The target is a bacterial toxin.

Target sequence: MLKYRLTEEAKEDLRRIYEYGYKEFGENLADEYFHSFFEAFIKIAESPLIYQSVDNIRLGYKRCPHRSDVIYYRINQDTIEIMAIIGGQDTDVWL

Starting nanobody, numbered sequentially along the chain: QVQLQESGGGTVQPGGSLKLSCSAAPELMSDEYSIGWFRQAPGQEREFVAGINLLIDNTYYADSVKGRFTISRDNAMNAVYLQMNSVKAEDTAVYYCAAVPPSVRVGDIEKYDYWGQGTQVTVSS

Predicted starting complex, target first:
């Protein structure tokens, strides 16, 4: 299993997701969703090659769906870099 | 080697204010940790007071301190603060700061890896 880390952009994405969830659904649901991302990161680190490659969008990136969001990552040597976390509908804006 | 150190404890009158500081090693003030404040009164189990997840700076409070206590961080000082306002006699305890990976819920006392030595807070008239 590789280690993982979040880029500054991915941390900002996660913060925005948490704040939206807090405002719309309350602290408990936002916190539950926030913590669920760490389970997703662990799954990526356990099997980093099984998820869809998106070289046509960003060279070397892969994507892992997670509920209503998509985790974009790349493999840098022995580390999974979580590059962005984007709502499924927002791909065109980000990319 | 000391990884976390509390300071700022002392005696305060009911209704008063006190600010606790948790000085942390720089590596513990990174996005790889959450910092929690816990307290233990004599004869009681250690209980969660407040916490901050340093990945995205989300904060958490025990119901007994909501609206009275505020947790904050200062990266330049490598410190996390607990501002205690409107203190009550039941706030009397030894206060500990502690660190845990950000994937762990901040109130899950059994999962904390690093603990400070504690600082005494006494609320007395």
């Amino acid at each position: 299993m590789l280690k993982y880390r979040l880029t500054e952009e991915a941390k900002e994405d996660l913060r925005r997701i948490y704040e939206y969830g807090y405002k719309e659904f309350g602290e408990n649901l936002a916190d539950e969703y926030f913590h669920s991302f760490f389970e997703a990161f662990i799954k990526i680190a356990e099997s980093p090659l099984i998820y869809q490659s998106v070289d046509n969008i960003r060279l070397g990136y892969k994507r892992c769906p997670h509920r209503s969001d998509v985790i974009y990552y790349r493999i840098n040597q022995d580390t999974i870099e979580i590059m962005a976390i984007i709502g499924g509908q927002d791909t065109d804006v980000w990319l | 080697q000391v990884q976390l150190q509390e300071s700022g404890g002392g005696t305060v009158q009911p209704g008063g204010s006190l600010k606790l500081s948790c000085s942390a090693a720089p590596e513990l003030m990174s996005d790889e940790y959450s910092i929690g404040w816990f307290r233990q009164a004599p004869g009681q189990e250690r209980e969660f007071v407040a916490g901050i997840n340093l990945l995205i700076d989300n904060t958490y409070y025990a119901d007994s301190v909501k609206g009275r206590f505020t947790i904050s961080r200062d990266n330049a000082m490598n410190a996390v603060y607990l501002q205690m306002n409107s203190v009550k006699a039941e706030d009397t305890a030894v206060y500990y700061c502690a660190a845990v990976p950000p994937s762990v819920r901040v109130g899950d006392i059994e999962k904390y890896d690093y603990w400070g030595q504690g600082t005494q807070v006494t609320v007395s008239s």

All structures and outcomes here are computed predictions, and none has been tested experimentally.

The first candidate changes leucine 55 to arginine in the binder's CDR2, and computationally it binds far less favorably than the starting design. Leu55 rests against the target's Lys11, Phe34 and Phe38, whereas the arginine variant cannot be placed reliably on the target. A positive charge probably sits badly between aromatic rings and a lysine. The starting design remains the current lead.

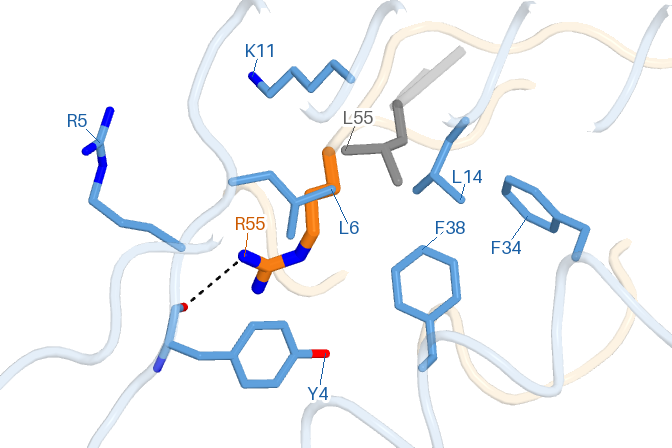
Leucine 55 to arginine near the target's Lys11, Phe34 and Phe38, with the old side chain gray, the new one orange and target residues blue. The close-ups each come from a single predicted structure, whose polar contacts are dashed; some don't hold up in repeat predictions, and the text doesn't count them.

One would expect the asparagine 58 to aspartate variant, also in CDR2, to bind more tightly than the current lead. Asn58 simply lies against the target's Tyr18; Asp58 adds a hydrogen bond to it, although the new charge is close to the target's Glu27. In CDR1, the binder's Asp31 and Glu32 gain salt bridges to the target's Arg15 and Lys11, respectively, and the backbone of binder Leu55 hydrogen-bonds to that same Arg15. These polar gains seem to outweigh lost nonpolar contact with the target's Leu14 and Phe38. This candidate becomes the current lead.

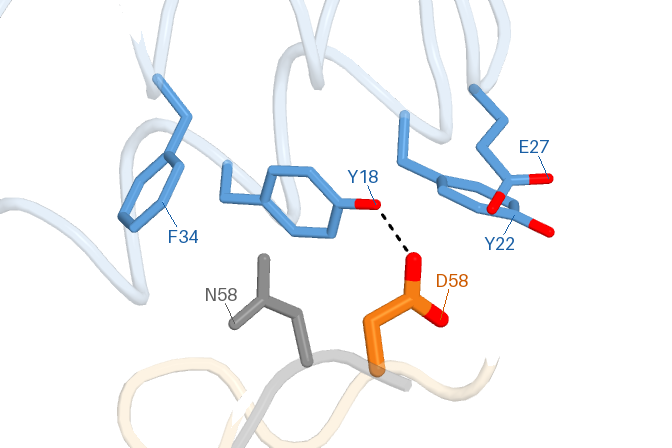
Asparagine 58 to aspartate, with the target's Tyr18, Tyr22 and Glu27.

With the CDR2 edit tyrosine 60 to glycine, predicted affinity decreases relative to the current lead. Tyr60 hydrogen-bonds to the target's Asp31, while glycine, having no side chain, makes no lasting contact. Losing that bond is the likely cost, and the edit is dropped.

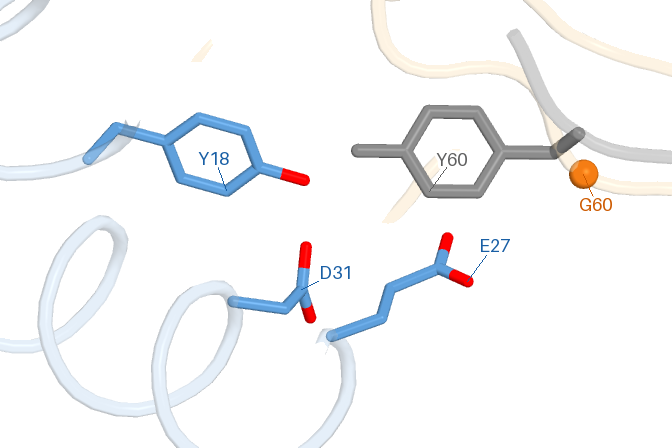
Tyrosine 60 to glycine, with the target's Tyr18, Glu27 and Asp31.

Substituting the binder's leucine 55 to glutamate sharply reduces predicted affinity. The leucine touches the target's Lys11 and Phe34, with its backbone bonded to Arg15, but the glutamate variant has no dependable binding position. An acid might seem a good partner for those basic residues, yet both charges have now fared badly here, suggesting a need for a nonpolar side chain.

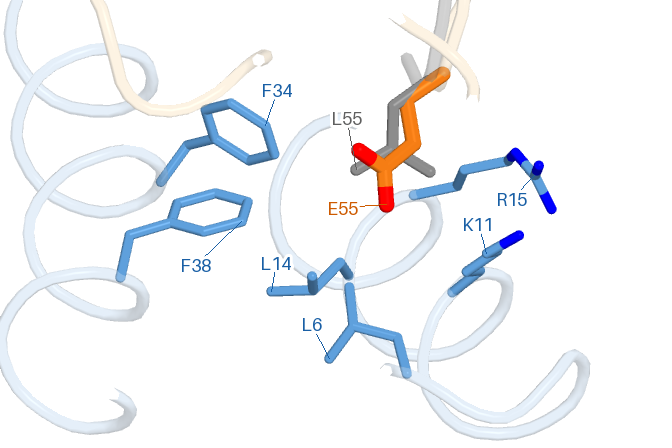
Leucine 55 to glutamate, with the variant laid onto the earlier design's pose, near the target's Lys11, Arg15 and Phe34.

The asparagine 53 to isoleucine variant in CDR2 is set against the current lead, and its modelled binding is far inferior. Both side chains touch the target's Phe34, but the variant loses the salt bridge from binder Glu32 to target Lys11. Although isoleucine looks a natural match for an aromatic ring, its branched shape may shift the loops, so the asparagine stays.

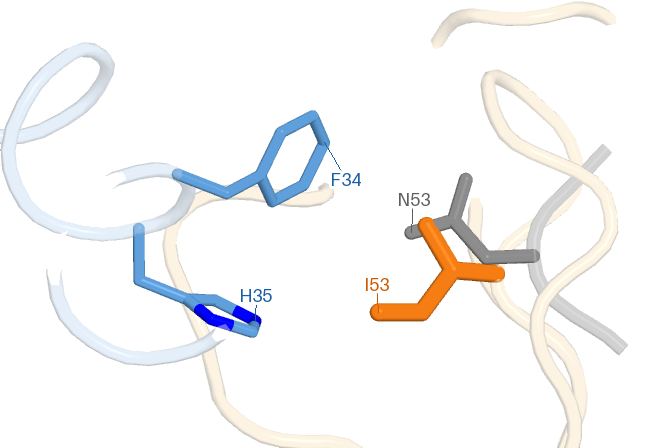
Asparagine 53 to isoleucine, with the target's Phe34 and His35.

Should isoleucine 56 to threonine be adopted in CDR2, the target is predicted to be held more weakly. Threonine reaches the same target residues, Tyr18 and Phe34, but is smaller and more polar. It probably covers those rings less well, and the isoleucine is kept.

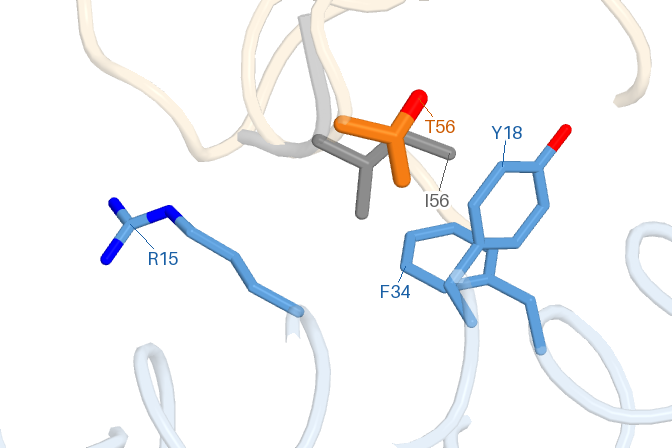
Isoleucine 56 to threonine, with the target's Arg15, Tyr18 and Phe34.

Computationally, the binder carrying leucine 55 to valine compares very unfavorably with the current lead. Where leucine nestles against the target's Lys11 and Phe34, the valine variant yields no trustworthy arrangement. Valine is nonpolar too, but shorter and branched nearer the backbone, so leucine's reach and shape appear to matter along with its lack of charge.

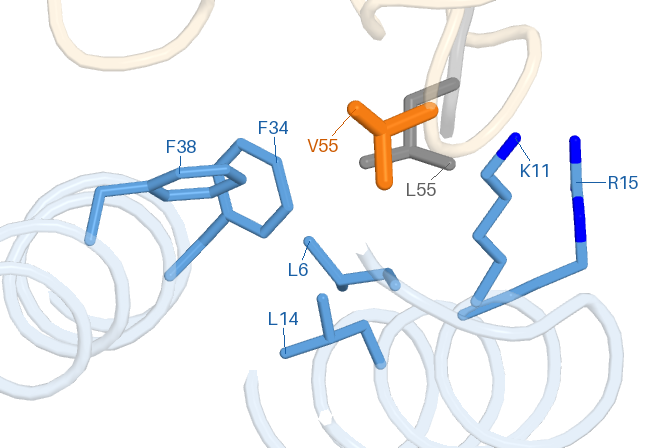
Leucine 55 to valine, with the target's Lys11, Leu14, Phe34 and Phe38.

One would expect the glutamate 32 to phenylalanine variant, in CDR1, to bind much more weakly than the current lead. The binder's Glu32 forms a salt bridge with the target's Lys11, which an uncharged ring cannot reproduce. How the variant sits on the target is uncertain, but losing that pairing plausibly contributes.

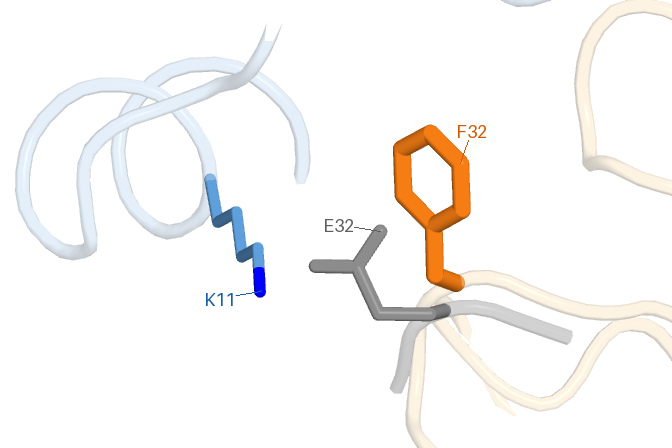
Glutamate 32 to phenylalanine, with the target's Lys11.

For glutamate 32 to arginine on the binder, computed affinity falls steeply relative to the current lead. Again no reliable complex emerges. The edit replaces the acidic partner of the target's Lys11 with a positive charge, which would be expected to repel it, and Glu32 stays.

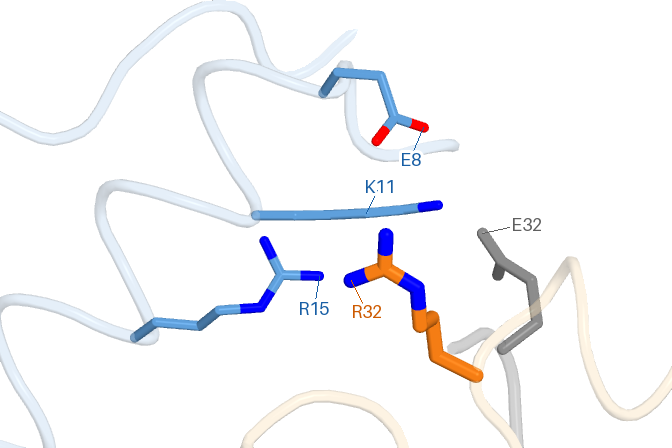
Glutamate 32 to arginine, with the variant laid onto the earlier design's pose, near the target's Glu8, Lys11 and Arg15.

The valine 104 to leucine substitution in CDR3 greatly reduces predicted affinity. Either side chain only grazes the target's His35, and the binder's Pro102 even gains contact with Phe38 and a backbone hydrogen bond to His35. The contacts do not explain the decline, and the edit is set aside.

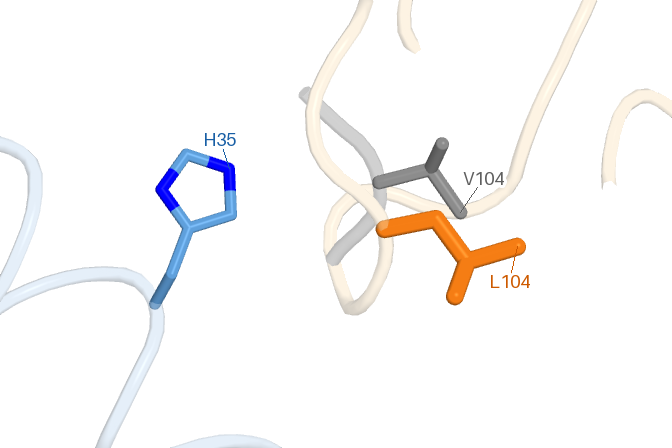
Valine 104 to leucine, with the target's His35.

When the binder's glutamate 32 to valine variant is set against the current lead, its predicted binding is much poorer. Valine touches the target's Lys11 but cannot pair with its charge. The neighboring binder Asp31 also loses its salt bridge to that lysine, and binder Arg105 leaves the target's His35. New nonpolar contacts from the binder's Leu55 and Pro102 apparently cannot compensate.

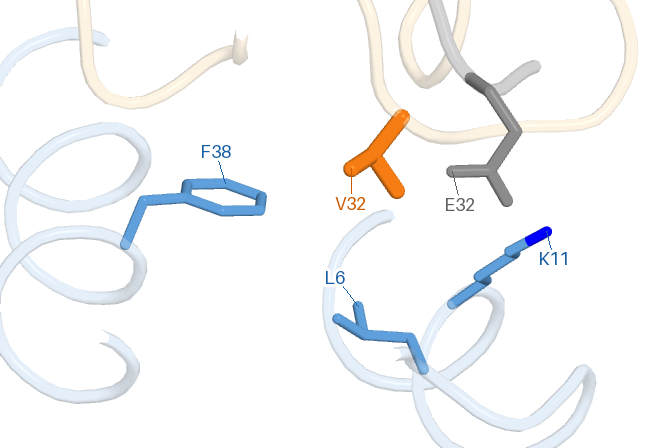
Glutamate 32 to valine, with the target's Leu6, Lys11 and Phe38.

Should the binder's aspartate 31 to arginine edit be adopted in CDR1, the target is expected to be held far more weakly. The aspartate bridges the target's Lys11 and Arg15, despite lying near the like-charged Glu8, while arginine finds no stable partner. Attraction to the basic pair seems to matter more than repulsion from the nearby acid, so the aspartate remains.

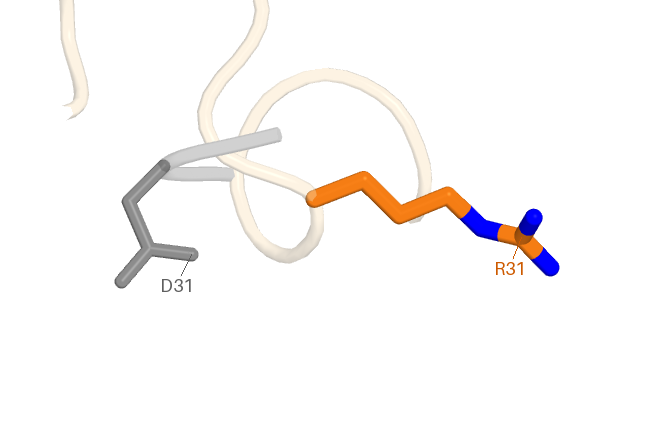
Aspartate 31 to arginine, with the old binder laid onto the new pose and no target residue close enough to be drawn.

Computationally, the binder carrying arginine 105 to glycine in CDR3 binds less favorably than the current lead. Arg105 forms a salt bridge with the target's Asp31 and leans on His35, while glycine merely brushes the histidine. The cost could come from either lost interaction or from a more flexible loop, and the edit is not kept.

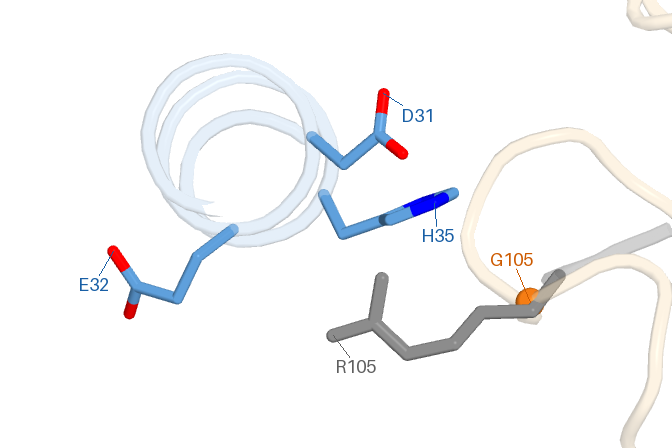
Arginine 105 to glycine, with the target's Asp31, Glu32 and His35.

One would expect the methionine 29 to isoleucine variant, in CDR1, to bind more tightly than the current lead. Neither residue makes sustained contact with the target, so the contacts leave the gain unexplained. Isoleucine might steady the loop that presents the binder's Asp31 and Glu32, though that is conjecture. This candidate, carrying Ile29 and Asp58, becomes the current lead.

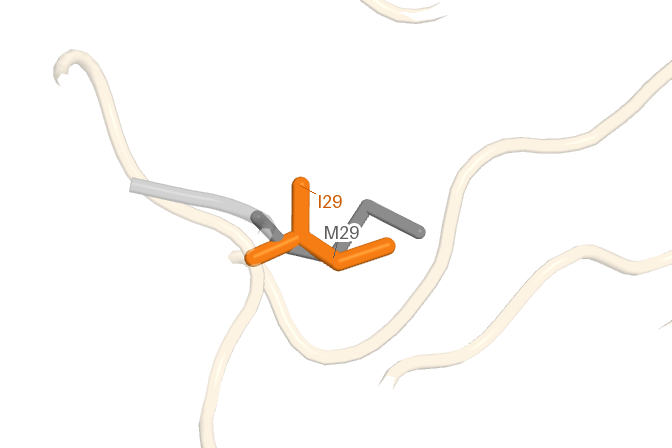
Methionine 29 to isoleucine, with no target residue close enough to be drawn.

With serine 103 to asparagine in CDR3, predicted affinity drops far below that of the current lead. Ser103 lies against the target's Phe38; asparagine keeps that contact and adds a backbone hydrogen bond to His35. Nothing in these contacts accounts for the loss, although the larger side chain may fit awkwardly. The serine is retained.

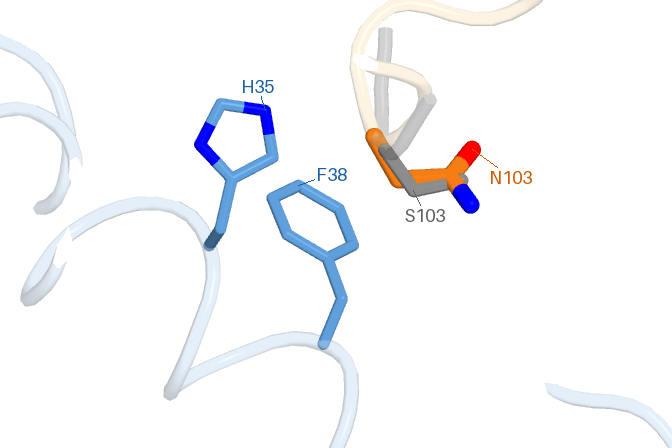
Serine 103 to asparagine, with the target's His35 and Phe38.

The aspartate 58 to arginine substitution in CDR2 enhances predicted affinity. Asp58 hydrogen-bonds to the target's Tyr18 but sits near its acidic Glu27 and Asp31. Arginine gives up that bond, sheds the like-charge pairing and stretches across both Tyr18 and Tyr22. Meanwhile, binder Ser103 gains a backbone hydrogen bond to the target's His35, and binder Arg105 loses its salt bridge. Since both an acid and a base have helped at position 58, how the side chain engages the tyrosines probably matters more than charge alone. This candidate becomes the current lead.

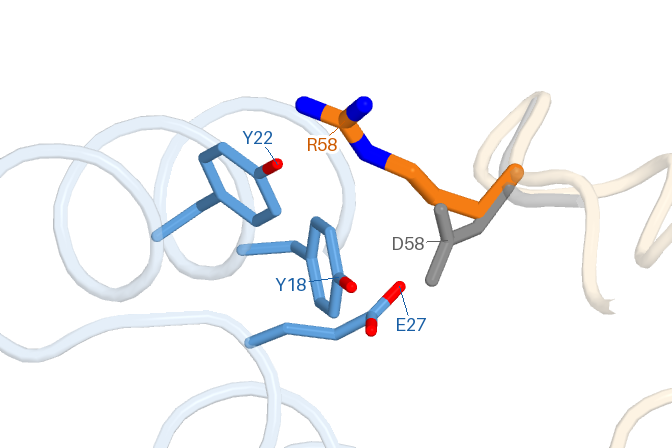
Aspartate 58 to arginine, with the target's Tyr18, Tyr22 and Glu27.

The proline 102 to isoleucine variant in CDR3 is set against the current lead, and its computed binding is about the same. Proline only skims the target's Phe34 and His35, whereas isoleucine settles against Phe38. However, binder Arg58 trades the target's Tyr22 for Glu27, and binder Ser103 loses its hydrogen bond. Gains and losses seem to cancel, and the proline stays.

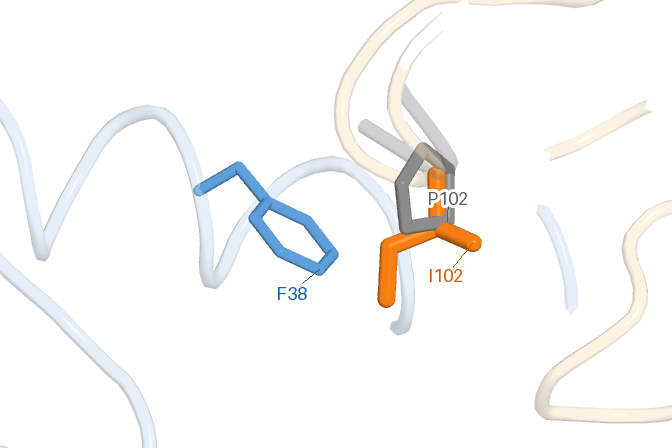
Proline 102 to isoleucine, with the target's Phe38.

Should the binder's glutamate 32 to aspartate edit be adopted, the target is predicted to be held more weakly. Aspartate preserves the salt bridge to the target's Lys11, but the adjacent binder Asp31 loses its hold on that lysine. Glutamate's extra length may be what lets both acids engage it together, and the edit is dropped.

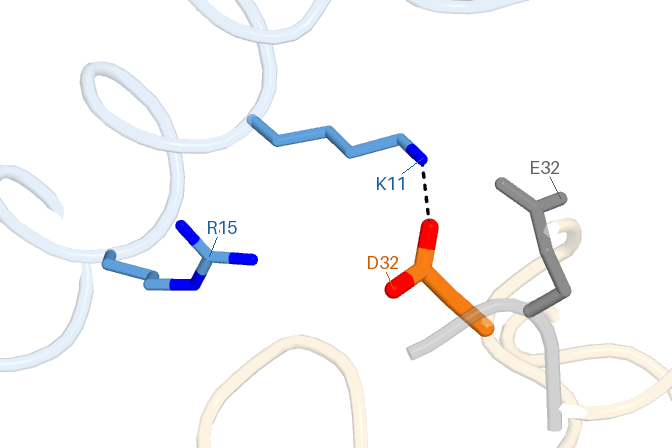
Glutamate 32 to aspartate, with the target's Lys11 and Arg15.

Computationally, the binder carrying glutamate 32 to leucine compares unfavorably with the current lead. The salt bridge to the target's Lys11 gives way to no persistent contact, and binder Asp31 again loses the lysine. Every replacement tried at position 32 has fared worse, which suggests that both glutamate's charge and its reach count. The current lead stands.

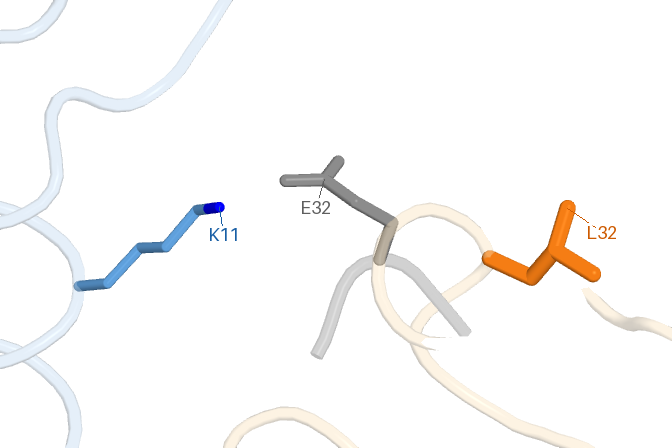
Glutamate 32 to leucine, with the target's Lys11.

The best design overall carries methionine 29 to isoleucine and, by way of aspartate, asparagine 58 to arginine. It is predicted to bind far better than the starting nanobody, with a confidently modelled interface.

Final sequence: QVQLQESGGGTVQPGGSLKLSCSAAPELISDEYSIGWFRQAPGQEREFVAGINLLIDRTYYADSVKGRFTISRDNAMNAVYLQMNSVKAEDTAVYYCAAVPPSVRVGDIEKYDYWGQGTQVTVSS

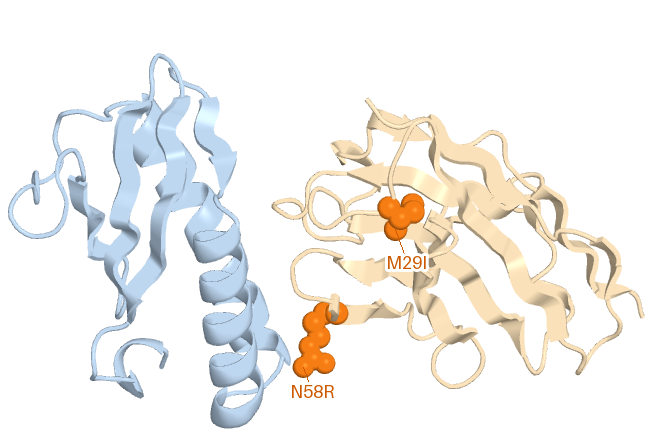
The whole final complex, with the target pale blue, the binder pale orange and the side chains that differ from the start shown as orange spheres.

On this largely helical site, the predictions favor a binder that combines paired charges with closely fitted nonpolar contacts. In CDR1, they favor Asp31 and Glu32 facing the target's basic patch of Lys11 and Arg15, supported by a noncontacting Ile29. In CDR2, they favor Leu55 against the target's Lys11 and Phe34, a hydrophobic Ile56 against Tyr18 and Phe34, and the compact Asn53 beside Phe34. The long Arg58 suits the target's Tyr18 and Tyr22, and Tyr60 supplies a hydrogen bond to the target's Asp31. In CDR3, they favor a small Ser103 by the target's Phe38 and Arg105 against His35, while position 102 accepts proline or isoleucine.

The predictions argue against reversing the binder's charge at 31, removing or shortening the acid at 32, charging or shortening Leu55, and making position 56 smaller and more polar. They also disfavor isoleucine at 53, glycine at 60 or 105, and the larger side chains tried at 103 and 104. An added contact is no guarantee of better predicted binding, especially when it comes with a disturbed pairing between the CDR1 acids and the target's Lys11.